User: What surface does this nanobody cover on its target, a beta/gamma crystallin from Streptomycetaceae?
Target: MGMDIGIGRKARIGLAVTFGAAAMLALGASPAFAQEGNFTVGSGSCVAIEEIQLQSTSTGLHDFMENNPIQASATDPYWCRFSLIDNGTEVWHSTGAGSGWWADGPGHNMQACVERWYNGTRLSHTCGPIN
Starting binder: QVQLQESGGGLVQAGGSLRLSCAASGTSGPVHVFGWYRQAPGKERELVAGITSRGVAHYADSVKSRFTISRDNAKNTVYLQMNSLKPEDTAVYYCAARISPSSEYFYWGQGTQVTVSS

Advisor: It covers several strands and neighboring loops. The target's N38, V47 and I49 meet CDR2, its stretch from E66 to Q71 meets all three CDRs and the framework, and its glycine-rich loop around G98 meets CDR3. Numbering is sequential along each chain, not by an antibody scheme. All structures and binding effects here are computed, and none has been tested experimentally.

User: How would V56->A, R98->Y and S102->N together change the starting binder's engagement?

Advisor: They greatly weaken predicted engagement. Binder V56 rests against target N38 and I49, R98 hydrogen-bonds to target N68 and the P69 backbone, and S102 skims the glycine-rich loop. The variant has no reliable pose. Losing arginine's long, hydrogen-bonding reach may matter, but the mutations cannot be judged separately.

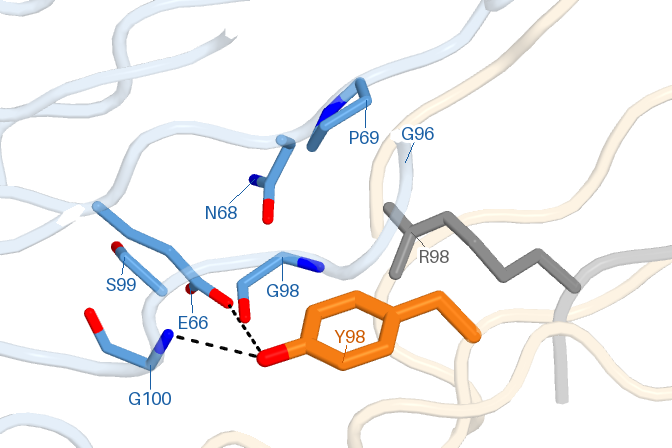
R98->Y near target N68 and P69, with the old side chain gray, the new one orange and target residues blue. The close-ups each come from a single predicted structure, whose polar contacts are dashed; the text counts only contacts that most of the models share.

User: Does P101->V weaken or strengthen the grip?

Advisor: Neither, the predicted grip is essentially unchanged. In CDR3, valine keeps proline's backbone hydrogen bond to target G98 and adds packing there. Binder R54 also gains a salt bridge with target E51, and H58 packs against target T40, without evident benefit. The starting design remains the running best.

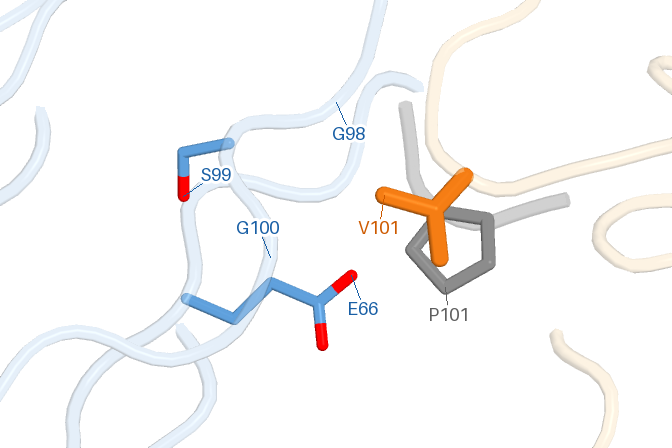
P101->V beside target E66, G98, S99 and G100.

User: Suppose someone swaps in R98->W, S102->L and S103->V. Is that an upgrade?

Advisor: No, a large predicted downgrade, with no dependable pose. The binder's two serines only graze the glycine-rich loop, whereas R98 bonds to target N68 and P69. Tryptophan probably cannot reproduce those bonds, though the other mutations may contribute.

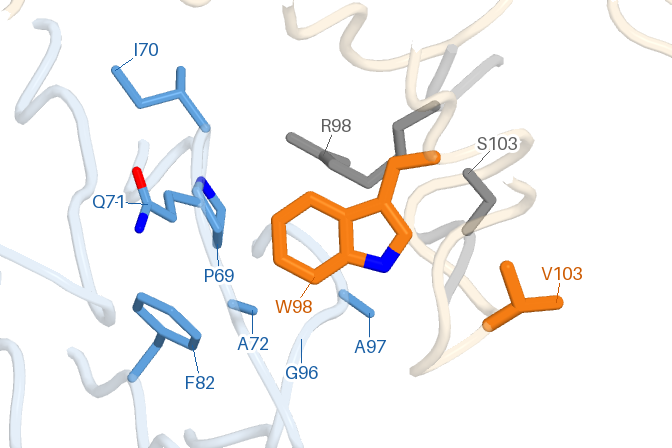
R98->W and S103->V near target P69 to A72, G96 and A97.

User: True or false: F106->W costs the binder some binding.

Advisor: False; it gains a great deal of predicted binding and becomes the running best. This CDR3 phenylalanine hardly reaches target P69 and I70, while tryptophan lies against I70, Q71 and A72. In the binder's framework, Y37 gains a hydrogen bond to the A72 backbone and W108 packs on A72. The larger ring seems to fill spare room and seat its neighbors against this loop.

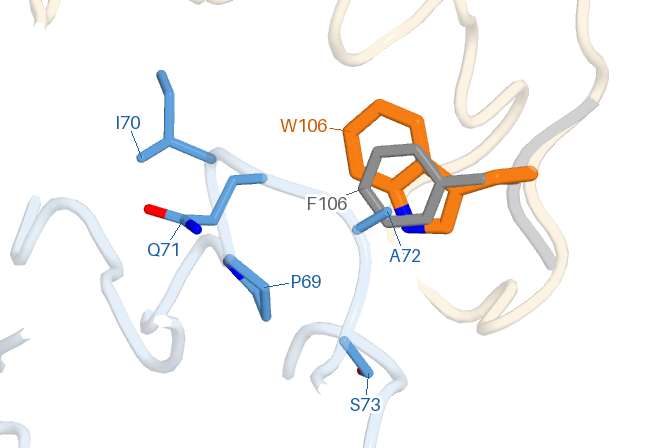
F106->W beside target P69 to S73.

User: What happens to affinity when V33->K, P101->N and E104->T join W106?

Advisor: Predicted affinity falls sharply, and no credible pose emerges. In the running best, V33 in CDR1 contacts target I70, P101 bonds to the G98 backbone, and E104 lies against target G96 and A97. A charged lysine beside nonpolar I70 is a plausible problem, although it is not tested alone.

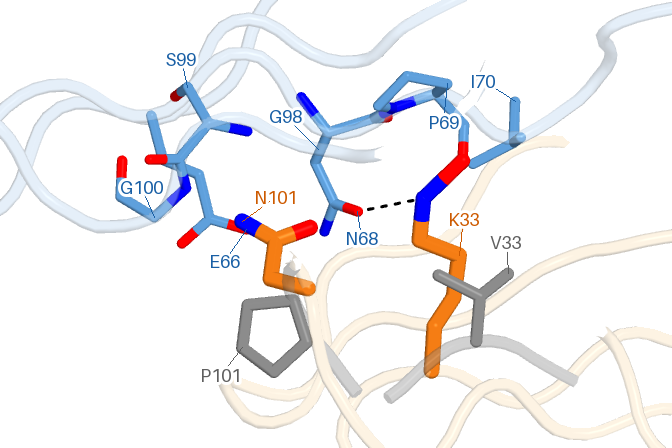
P101->N and V33->K near target E66, I70 and G98.

User: How would P101->V alone change engagement now that W106 is present?

Advisor: It leaves modeled engagement about the same, so proline stays. Both residues make the backbone hydrogen bond to target G98, which needs no particular side chain.

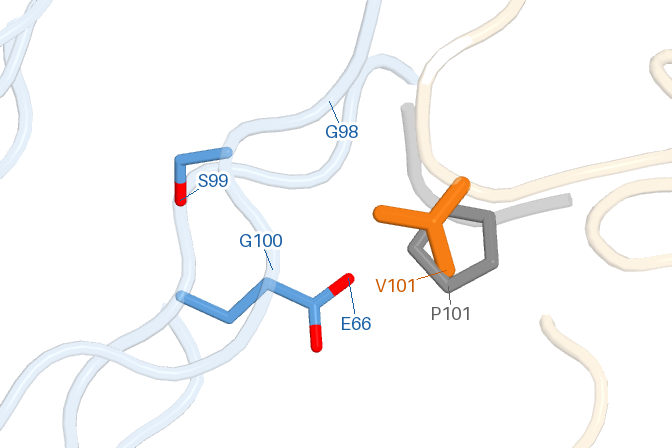
P101->V near target E66 and G98 to G100.

User: Do H32->N, P101->S and S102->L weaken or strengthen the grip?

Advisor: They strengthen the predicted grip, and all three join W106 in the running best. In CDR1, N32 keeps histidine's hydrogen bond to target N68 but drops the one to E66. Binder S101 now bonds to E66 and the G100 backbone while retaining the G98 link. L102 only brushes that loop. Elsewhere, binder Y37 packs against target A72, and T52 against I70. Serine's hydroxyl offers chemistry that proline and valine lack, but credit belongs to the trio.

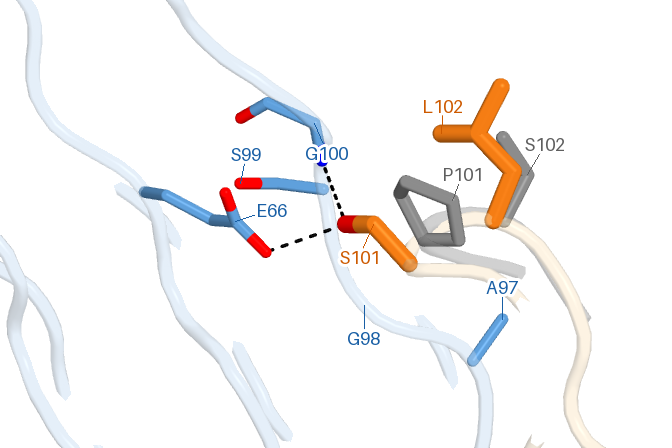
P101->S and S102->L beside target E66 and A97 to G100.

User: Suppose G50->F, S101->T and L102->Q go in. Is that an upgrade?

Advisor: No, a steep predicted downgrade, leaving no trustworthy pose. Binder G50 in CDR2 sits just within reach of target I70, so a ring may crowd it. Threonine could also disturb S101's bonds to target E66, G98 and G100, while position 102 has little contact to lose. The cause remains unresolved.

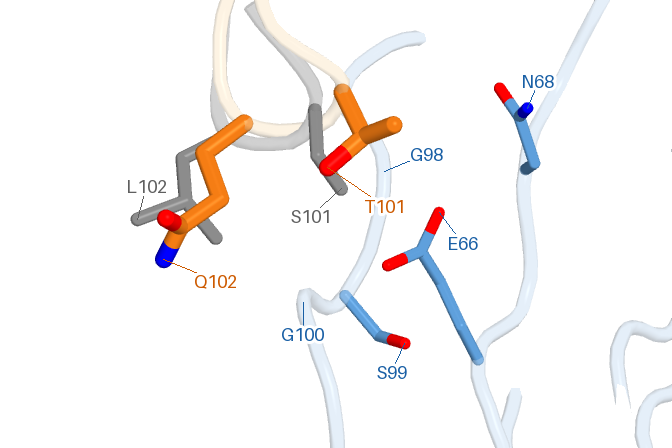
S101->T and L102->Q near target E66, N68 and G98 to G100.

User: True or false: V33->T, L102->M and S103->D cost some binding.

Advisor: True, predicted binding is lost. Binder T33 still meets target I70, M102 gains packing on G100, and D103, like serine, hardly contacts the loop. However, binder T52 loses its packing on I70, W106 its packing on Q71, and S101 its bond to G100. That suggests slightly altered seating, which one new contact does not offset.

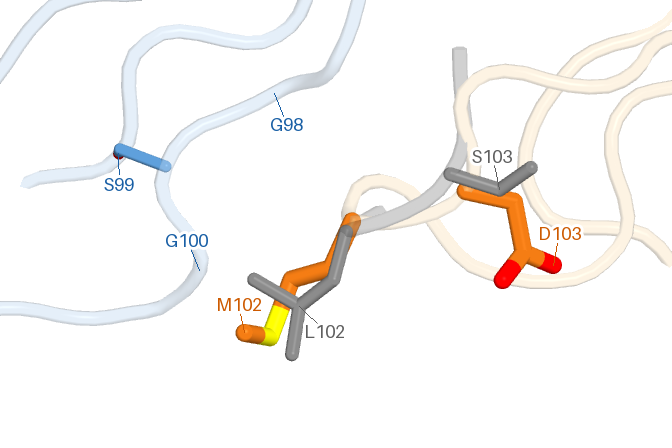
L102->M and S103->D beside target G98 to G100.

User: What happens to affinity with G50->Y, R54->N and E104->P?

Advisor: Predicted affinity drops steeply, and the binder finds no convincing placement. Beforehand, its G50 and R54 only skim target I70 and Q53, respectively, while E104 rests on G96 and A97. Bulk at position 50 is again a suspect, but proline could also distort CDR3.

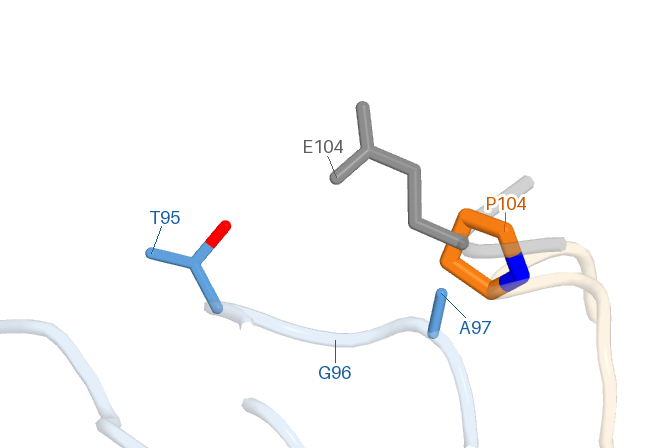
E104->P near target T95, G96 and A97.

User: How would T52->D, R98->I and S103->T change engagement?

Advisor: They weaken predicted engagement greatly, and the binder adopts a different pose. Its residue 52 leaves target I70 to pack on F39 and T40 and hydrogen-bond with T40. I98 lacks arginine's bonds to N68 and P69, merely grazing N38 and I49. T103 moves from the glycine-rich loop to bond with target N38 through its backbone. These new bonds apparently cannot replace the original interface.

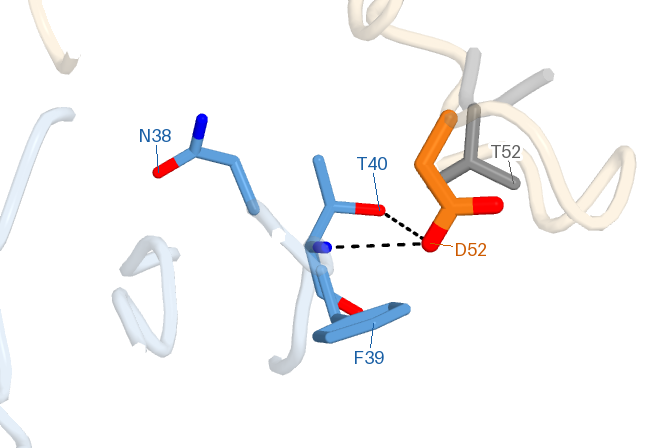
T52->D near target N38, F39 and T40, with the earlier binder overlaid on the variant's pose.

User: Does I51->Y weaken or strengthen the grip?

Advisor: It weakens the predicted grip. Either side chain at this CDR2 position scarcely touches target I70, yet binder S101 loses its bond to the G100 backbone. The effect may be indirect, and the local contacts do not explain it.

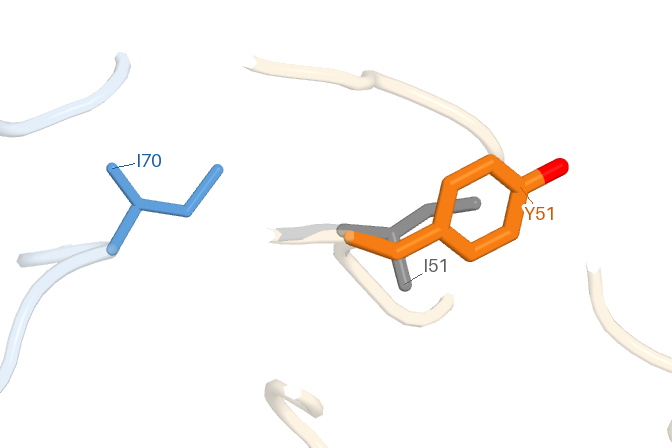
I51->Y near target I70.

User: Suppose someone swaps in R54->K. Is that an upgrade?

Advisor: No, more of a wash in the predictions, so arginine stays. Both are long, positive side chains at the edge of CDR2, making only glancing contact with target Q53.

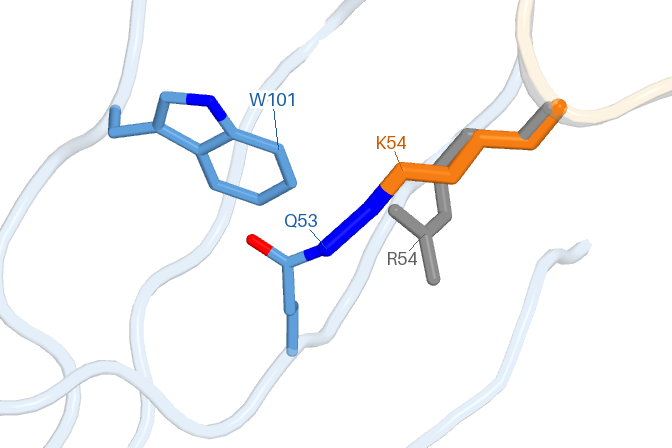
R54->K near the target's Q53 and W101.

User: True or false: N32->S, I51->R and S103->G cost some binding.

Advisor: True, much predicted binding is lost. The shorter S32 gives up the hydrogen bond to target N68, R51 has no stable target contact, and G103 stays marginal beside the glycine-rich loop. Binder Y37 trades its bond and packing at target A72 for a bond to the I70 backbone, and T52 loses I70. The interface appears to slip, with no single mutation clearly responsible.

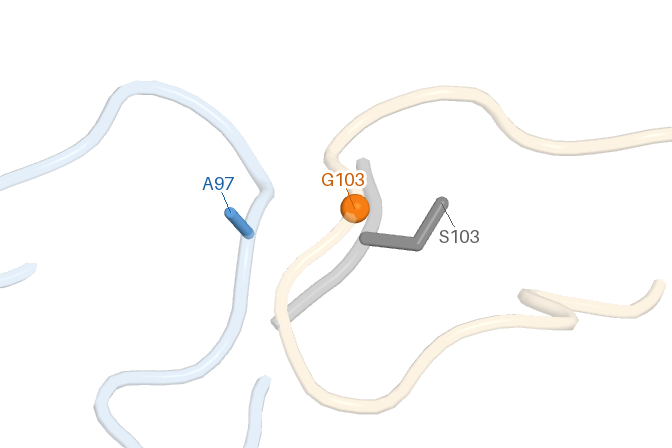
S103->G beside target A97.

User: What happens to affinity when V56->L is introduced?

Advisor: Predicted affinity falls. Leucine in this CDR2 position meets the same target residues as valine, N38 and I49, so the contacts do not explain the loss. Valine's compact shape may simply fit better.

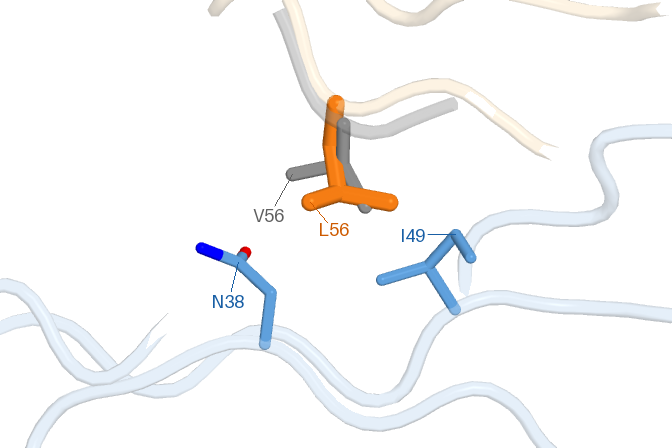
V56->L beside target N38 and I49.

User: Which design is best overall, and what does this target want?

Advisor: The best carries F106->W, H32->N, P101->S and S102->L. It has a confidently modeled interface and far better predicted binding than the start.
Final binder: QVQLQESGGGLVQAGGSLRLSCAASGTSGPVNVFGWYRQAPGKERELVAGITSRGVAHYADSVKSRFTISRDNAKNTVYLQMNSLKPEDTAVYYCAARISSLSEYWYWGQGTQVTVSS

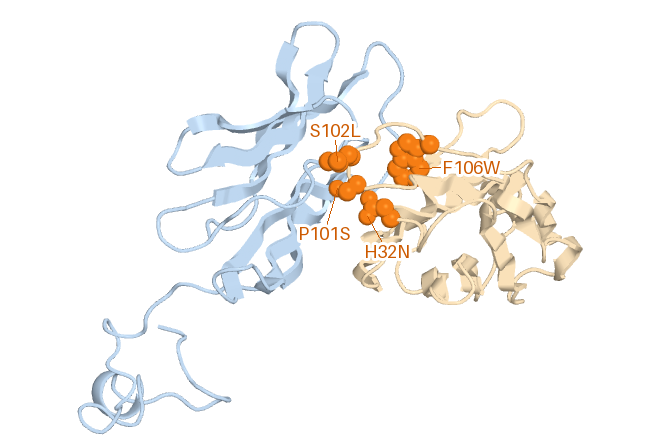
The final complex, with the target pale blue, the binder pale orange and side chains differing from the start as orange spheres.

The predictions favor broad packing over target I70, Q71 and A72. Tryptophan at binder position 106 gives the clearest individual gain, supported by framework Y37, L47 and W108. Compact V33 and T52 meet I70, H58 spans V47 and I70, and V56 suits N38 and I49.

Beside that patch, they favor hydrogen-bonding side chains: binder N32 for target N68, R98 for N68 and P69, and S101 for E66 and G100. Position 101 also pairs with the G98 backbone, while E104 rests on G96 and A97. Binder position 54 accepts arginine or lysine.

The predictions argue against tyrosine at 51 and leucine at 56. Replacing R98, putting rings at 50 or adding charge at 33 also looks risky, though those warnings come only from combined mutations.